The binder covered a surface of the UPF0336 protein Franean1_6066, from Actinomycetota, made up of an exposed strand edge and the helices and loops beside it. A 92-residue minibinder, it paired its second strand with that edge and rested side chains from its sheet against the helices. All structures, and every gain, loss or lack of change in stability, were computed rather than measured.

Target sequence: MPLNQDFVGRSYTSDVPFQVGREHIRQFARAIGDGNPLFRDVEAAKAAGHADLVAPPTFLVTAIPGDLGLPTNDPALGLDYSLVVHGDQRFTLHRPVVAGDELVVRSTLASIRSVGRNEVLVTSYEFTTTSGELVAEGTCSLVSRGTAPPR

Starting binder sequence: MRLVFILVINLNDDPDISKLGTYHLLVFTGDADTEKEVREAVERVVADMPGLRIKKAVFGENDGLPSIRLVLLDDNNRKYRGVVAYRDENDQ

Predicted complex (target, then binder):
């Protein structure tokens, strides 16, 4: 069954700000195999002019909720997780994310498009500080296999 | 051996780390026992990315994880840098 196009354009905001912690940054840097001292050593980050430990540019993937910040369990949307393949994610940073940042995540269902027999669902994200500063934007794609409407 | 791969591509025109911009992240799994099979797994995933292809892949290690440094080209032959870290799915 095709995904419900009526959900396109809906936005959802996180209830609790995502808190950026030093050890979470170090664990992520280790997981992606990036030994850059900016991501490991607070003194190196401060010597480079940052307020605290710098997060790798893709760290914000950890701030995206497991449900992508969307009502993925709503039967009206029609998402069947047995058909899902996760696609790629992109992040555009306007400044470094550093330890101590508190980020509000706004998720928007940006599009549902047919590609061959499949549907591609794209969610867009805005990451803002609790004072309203836009730190970064992102997208996540998700493929619903075989659900494209017949032609 | 079942591996988990973490691919990061720097999509910025300028590789200067003082300039912030856009990064592409992809996490995937695949079976591979040799460096040739690891390379092939990465090549298959990159082939599904429209407008990108691998120019160069150099195997190495970063912070104890095996890694691959990539040079990628777009359809206009602009260069991008990528890094793949990979590990046994059962490690951790």
């Amino acid at each position: 069954m095709p995904l419900n196009q009526d959900f396109v354009g809906r936005s959802y905001t996180s209830d609790v700000p995502f808190q950026v912690g030093r050890e979470h940054i170090r664990q992520f840097a280790r997981a992606i195999g990036d030994g850059n001292p900016l991501f490991r050593d607070v003194e190196a980050a401060k010597a480079a002019g940052h307020a605290d430990l710098v997060a790798p540019p893709t760290f914000l993937v950890t701030a995206i909720p497991g449900d992508l910040g969307l009502p993925t369990n709503d039967p009206a949307l029609g998402l069947d997780y047995s058909l899902v393949v996760h696609g790629d994610q992109r992040f555009t940073l306007h400044r470094p994310v550093v330890a101590g940042d508190e980020l509000v995540v706004r998720s928007t269902l940006a599009s549902i498009r047919s590609v061959g027999r499949n549907e591609v669902l794209v969610t867009s994200y805005e990451f803002t500080t609790t004072s309203g500063e836009l730190v970064a934007e992102g997208t996540c794609s998700l493929v619903s296999r075989g659900t494209a409407p017949p032609r | 051996m079942r591996l988990v791969f973490i691919l990061v591509i720097n999509l910025n025109d300028d590789p200067d780390i003082s300039k912030l911009g856009t990064y592409h992240l992809l996490v995937f799994t695949g079976d591979a026992d040799t460096e040739k099979e690891v390379r092939e797994a990465v090549e298959r995933v990159v082939a599904d990315m429209p407008g990108l292809r691998i120019k160069k892949a150099v195997f190495g290690e970063n912070d104890g994880l095996p890694s691959i440094r990539l040079v990628l080209l777009d359809d206009n032959n602009r260069k991008y840098r990528g890094v793949v870290a990979y590990r046994d799915e059962n490690d951790q």

Each candidate carried one substitution and was compared with the baseline, the best design up to that point.

## Candidate 1: position 63

D to N at position 63 was predicted to leave stability essentially unchanged, and the baseline stood. In this binder loop, aspartate formed a salt bridge with target R40. Neutral asparagine lost the bridge but still lay against R40, suggesting that the charge contributed little.

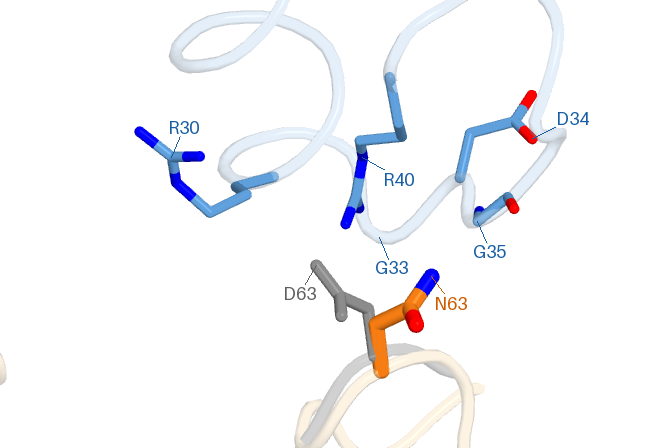
D to N at binder position 63, with the old side chain in gray, the new one in orange, and target R30, G33, D34, G35 and R40 in blue. Each close-up shows one of several predicted models, with close polar atoms joined by dashes; the discussion ignores those that don't recur across predictions.

## Candidate 2: position 65

L to Q at position 65 had a neutral predicted effect and was not kept. Leucine, on the binder's fourth strand, grazed target R30, A31 and G33, and the polar glutamine still brushed R30 and A31. Binder R87 lost its hydrogen bond to the backbone of target A31 at no evident cost.

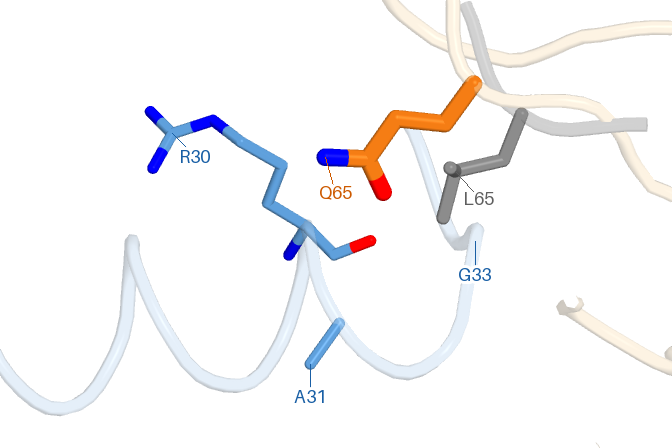
L to Q at binder position 65, with target R30, A31 and G33.

## Candidate 3: position 65

With L to R at position 65, predicted stability again stayed level, and leucine was retained. Arginine made fuller contact with target R30 than leucine had, and binder I6 gained contact with target A31. Repulsion between the neighboring positive charges may have offset the added packing.

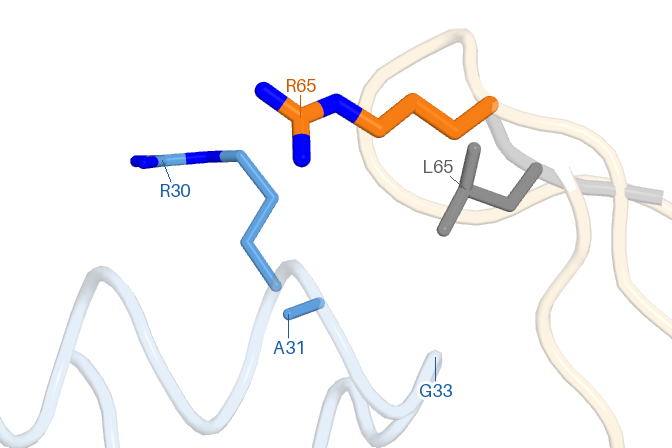
L to R at binder position 65, with target R30, A31 and G33.

## Candidate 4: position 23

Y to K at position 23 was predicted to destabilize the complex severely and was rejected. Tyrosine, in the binder's pairing strand, lay against target P57 while its backbone hydrogen-bonded to target F91. The lysine variant could not be placed reliably, but a flexible, charged chain was plausibly a poor substitute for a ring against proline.

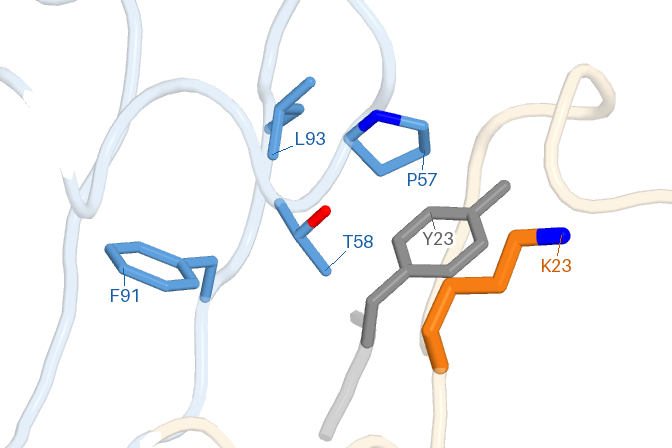
Y to K at binder position 23, with target P57, T58, F91 and L93.

## Candidate 5: position 63

D to W at position 63 made no appreciable difference to predicted stability, so aspartate stayed. Tryptophan gave up the salt bridge to target R40 and spread across target D34, G35 and R40. This loop position appeared tolerant of changes in both size and charge.

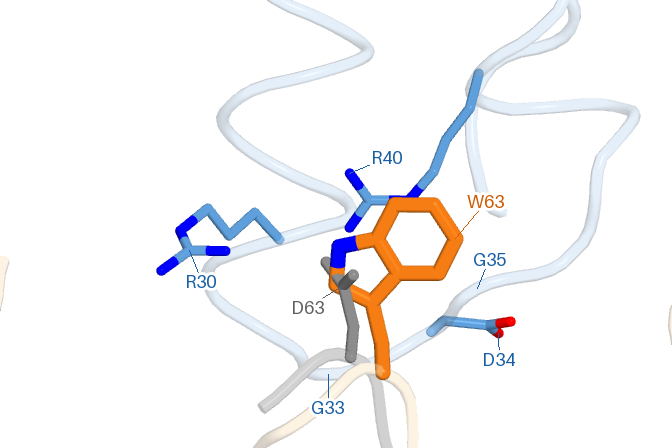
D to W at binder position 63, with target R30, G33, D34, G35 and R40.

## Candidate 6: position 25

L to H at position 25 was predicted neither to stabilize nor to destabilize the complex and was not adopted. Leucine, in the pairing strand, contacted target T58, V61 and Q89. Histidine kept the backbone hydrogen bond to Q89, met target F28, T58 and V61, and hydrogen-bonded to T58. That bond may have repaid the cost of burying a more polar group.

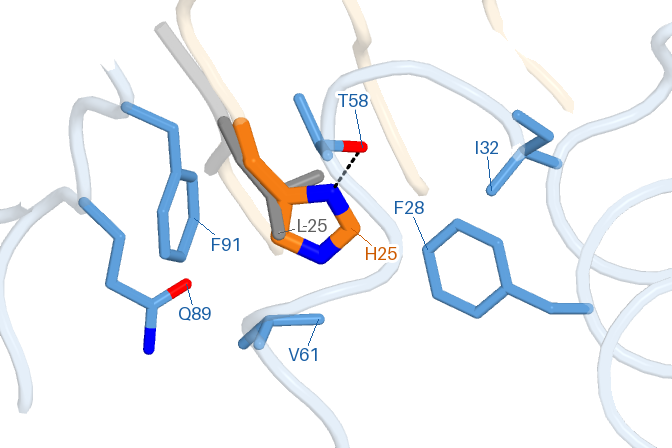
L to H at binder position 25, with target F28, I32, T58, V61, Q89 and F91.

## Candidate 7: position 11

Predicted stability held steady after L to V at position 11, leaving the baseline in place. The leucine in this binder loop only skimmed target R90, and the shorter valine made no lasting target contact, so there was probably little to lose.

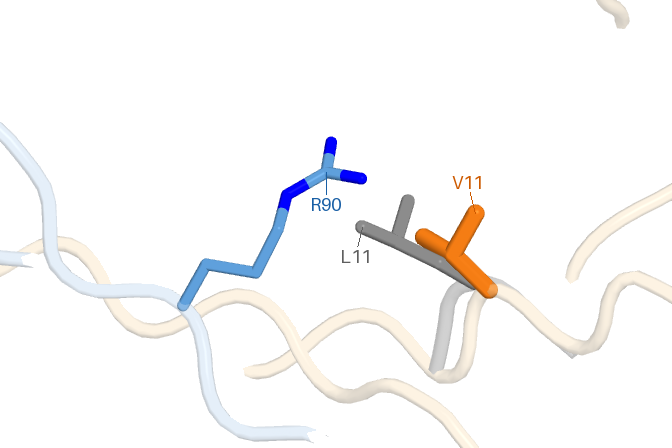
L to V at binder position 11, with target R90.

## Candidate 8: position 85

A to Y at position 85 was predicted to destabilize the complex and was discarded. Alanine, on the binder's fifth strand, sat against target I32. No dependable arrangement emerged for the variant, possibly because a space suited to a methyl group could not hold an aromatic ring.

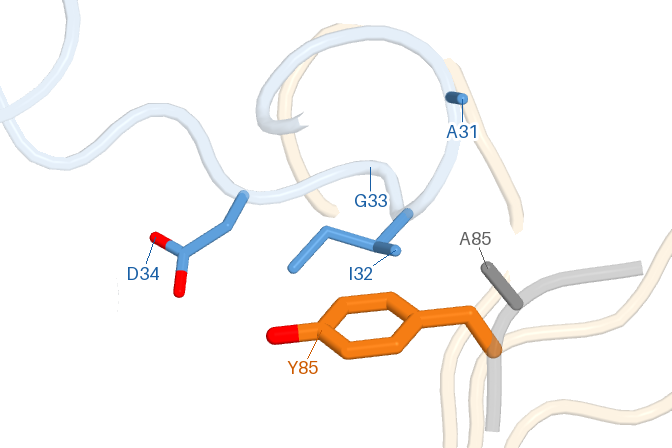
A to Y at binder position 85, with target A31, I32, G33 and D34.

## Candidate 9: position 23

A large predicted destabilization followed Y to I at position 23, and tyrosine remained. The variant's placement was too uncertain to show what replaced the contact with target P57. Since isoleucine and lysine both fared badly, the site seemed to need tyrosine's ring rather than simply a hydrophobic or long side chain.

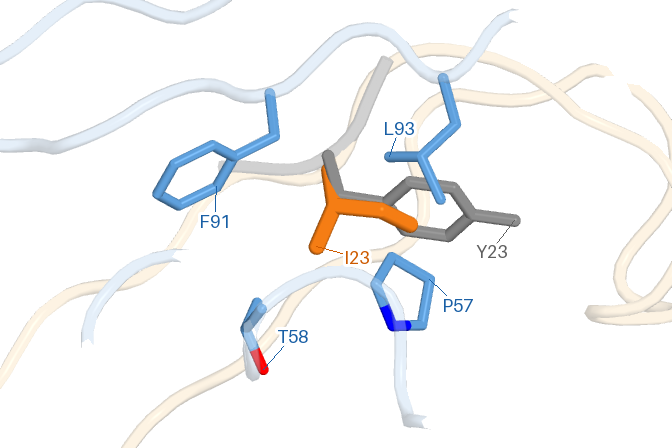
Y to I at binder position 23, with target P57, T58, F91 and L93.

## Candidate 10: position 22

T to L at position 22 was set aside because it was predicted to destabilize the complex. Threonine hydrogen-bonded across the paired strands to target T92, whereas leucine, lacking a hydroxyl, only brushed target R90, F91 and T92. A new contact between binder I17 and target F39 apparently did not compensate.

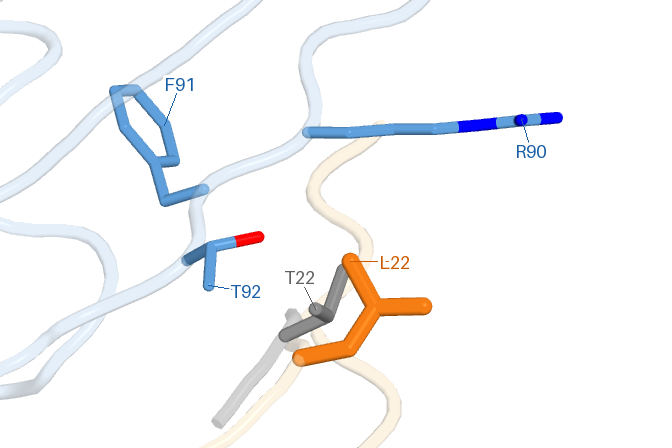
T to L at binder position 22, with target R90, F91 and T92.

## Candidate 11: position 85

A to L at position 85 was predicted to destabilize the complex strongly, so the alanine facing target I32 stayed. As with tyrosine, the variant had no reliable placement. Crowding could account for both results, although size alone did not explain why leucine fared worse.

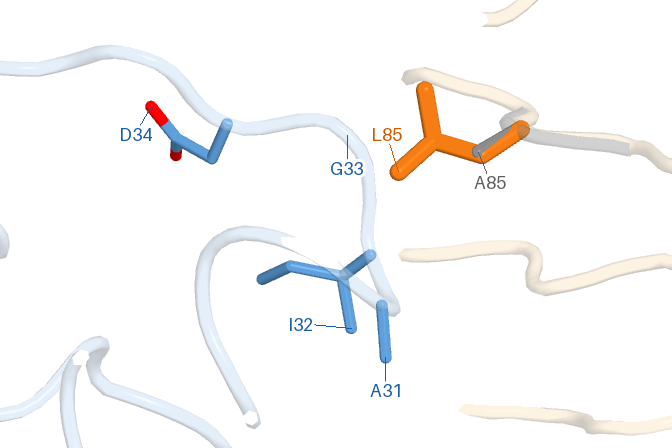
A to L at binder position 85, with the variant laid onto the baseline's pose beside target A31, I32, G33 and D34.

## Candidate 12: position 17

I to F at position 17 was predicted to stabilize the complex greatly, and this candidate became the baseline. Isoleucine in this binder loop had no persistent target contact, while phenylalanine lightly touched target D34, F39 and P57. Binder I6 also gained contact with target A31. The ring may have offered better reach, but such slight contacts did not fully explain the gain.

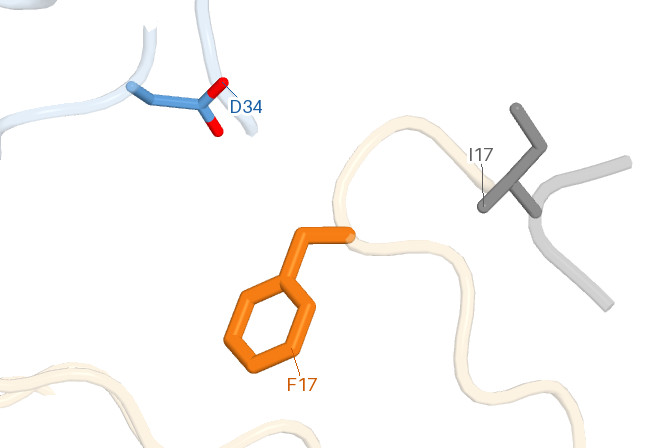
I to F at binder position 17, with the old binder laid onto the new pose beside target D34.

## Candidate 13: position 25

L to I at position 25 brought a steep predicted loss of stability and was not carried forward. In the baseline, leucine met target T58 and V61 and shared a backbone hydrogen bond with target Q89; the variant could not be positioned with confidence. Isoleucine branches closer to the backbone than leucine or the tolerated histidine, which may have spoiled the fit.

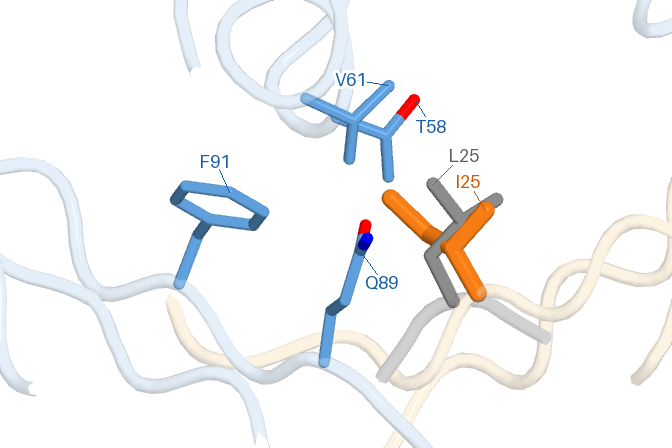
L to I at binder position 25, with target T58, V61, Q89 and F91.

## Candidate 14: position 50

P to Y at position 50 was predicted to stabilize the complex and joined F17 in the baseline. Proline, in the binder's first helix, had no steady contact with the target. Tyrosine lay against target D88 and hydrogen-bonded to it, probably helping by extending the interface. Binder L26 shifted from target D88 to G87, and binder L25 regained side-chain contact with target Q89.

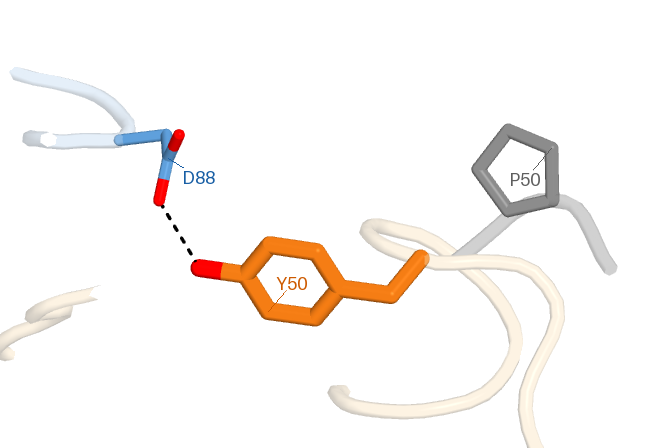
P to Y at binder position 50, with the old binder laid onto the new pose beside target D88.

## Candidate 15: position 16

With D to G at position 16, the complex was predicted to be much less stable, and aspartate was kept. This loop residue had only grazed target N36, and glycine made no lasting contact. Binder S18, L20 and H24 lost packing with target F39, L93 and D88, respectively, although binder V8 gained target T58 and binder L26 regained target D88. Glycine's flexibility may have unsettled the loop leading into the pairing strand.

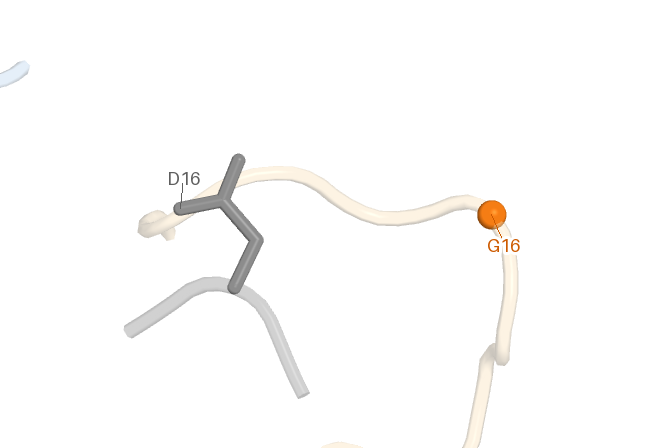
D to G at binder position 16, with the old binder laid onto the new pose and no target residue near enough to draw.

## Candidate 16: position 83

V to L at position 83 was adopted, as it was predicted to stabilize the complex. Valine, on the binder's fifth strand, scarcely reached target I32 and G33, whereas the longer leucine settled against target G33 and D34. Binder R69 also formed a salt bridge with target D34, and either change could have contributed.

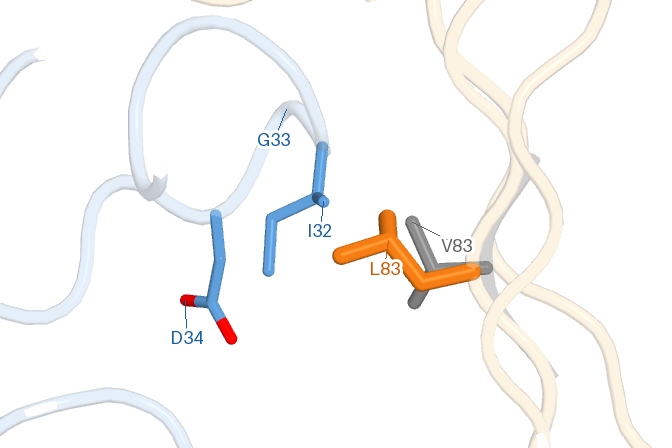
V to L at binder position 83, with target I32, G33 and D34.

## The resulting design

Candidate 16 was the best overall, combining I to F at position 17, P to Y at position 50 and V to L at position 83. Its interface was modelled with confidence, and its complex was predicted to be far more stable than the starting one.

Final binder sequence: MRLVFILVINLNDDPDFSKLGTYHLLVFTGDADTEKEVREAVERVVADMYGLRIKKAVFGENDGLPSIRLVLLDDNNRKYRGLVAYRDENDQ

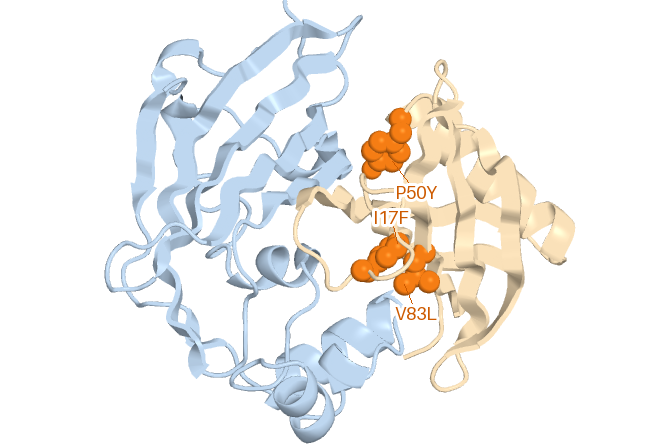
The whole final complex, with the target in pale blue, the binder in pale orange and the side chains that differ from the start as orange spheres.

## What the predictions favored

The predictions favored a binder strand paired through positions 21, 23 and 25 with target L93, F91 and Q89. Along it, they preferred a hydrogen-bonding threonine at 22, tyrosine at 23 against target P57, and leucine at 25 against target T58 and V61, where histidine was also tolerated. Around this strand, they favored an aromatic ring at binder position 17, tyrosine at 50 reaching target D88, leucine at 83 over target G33 and D34, and a small alanine at 85 facing target I32.

Binder positions 11, 63 and 65 were indifferent to the substitutions tried. The changes predicted to cost stability, and so best avoided, were glycine at 16, leucine in place of the hydroxyl-bearing residue at 22, loss of the ring at 23, isoleucine at 25 and added bulk at 85.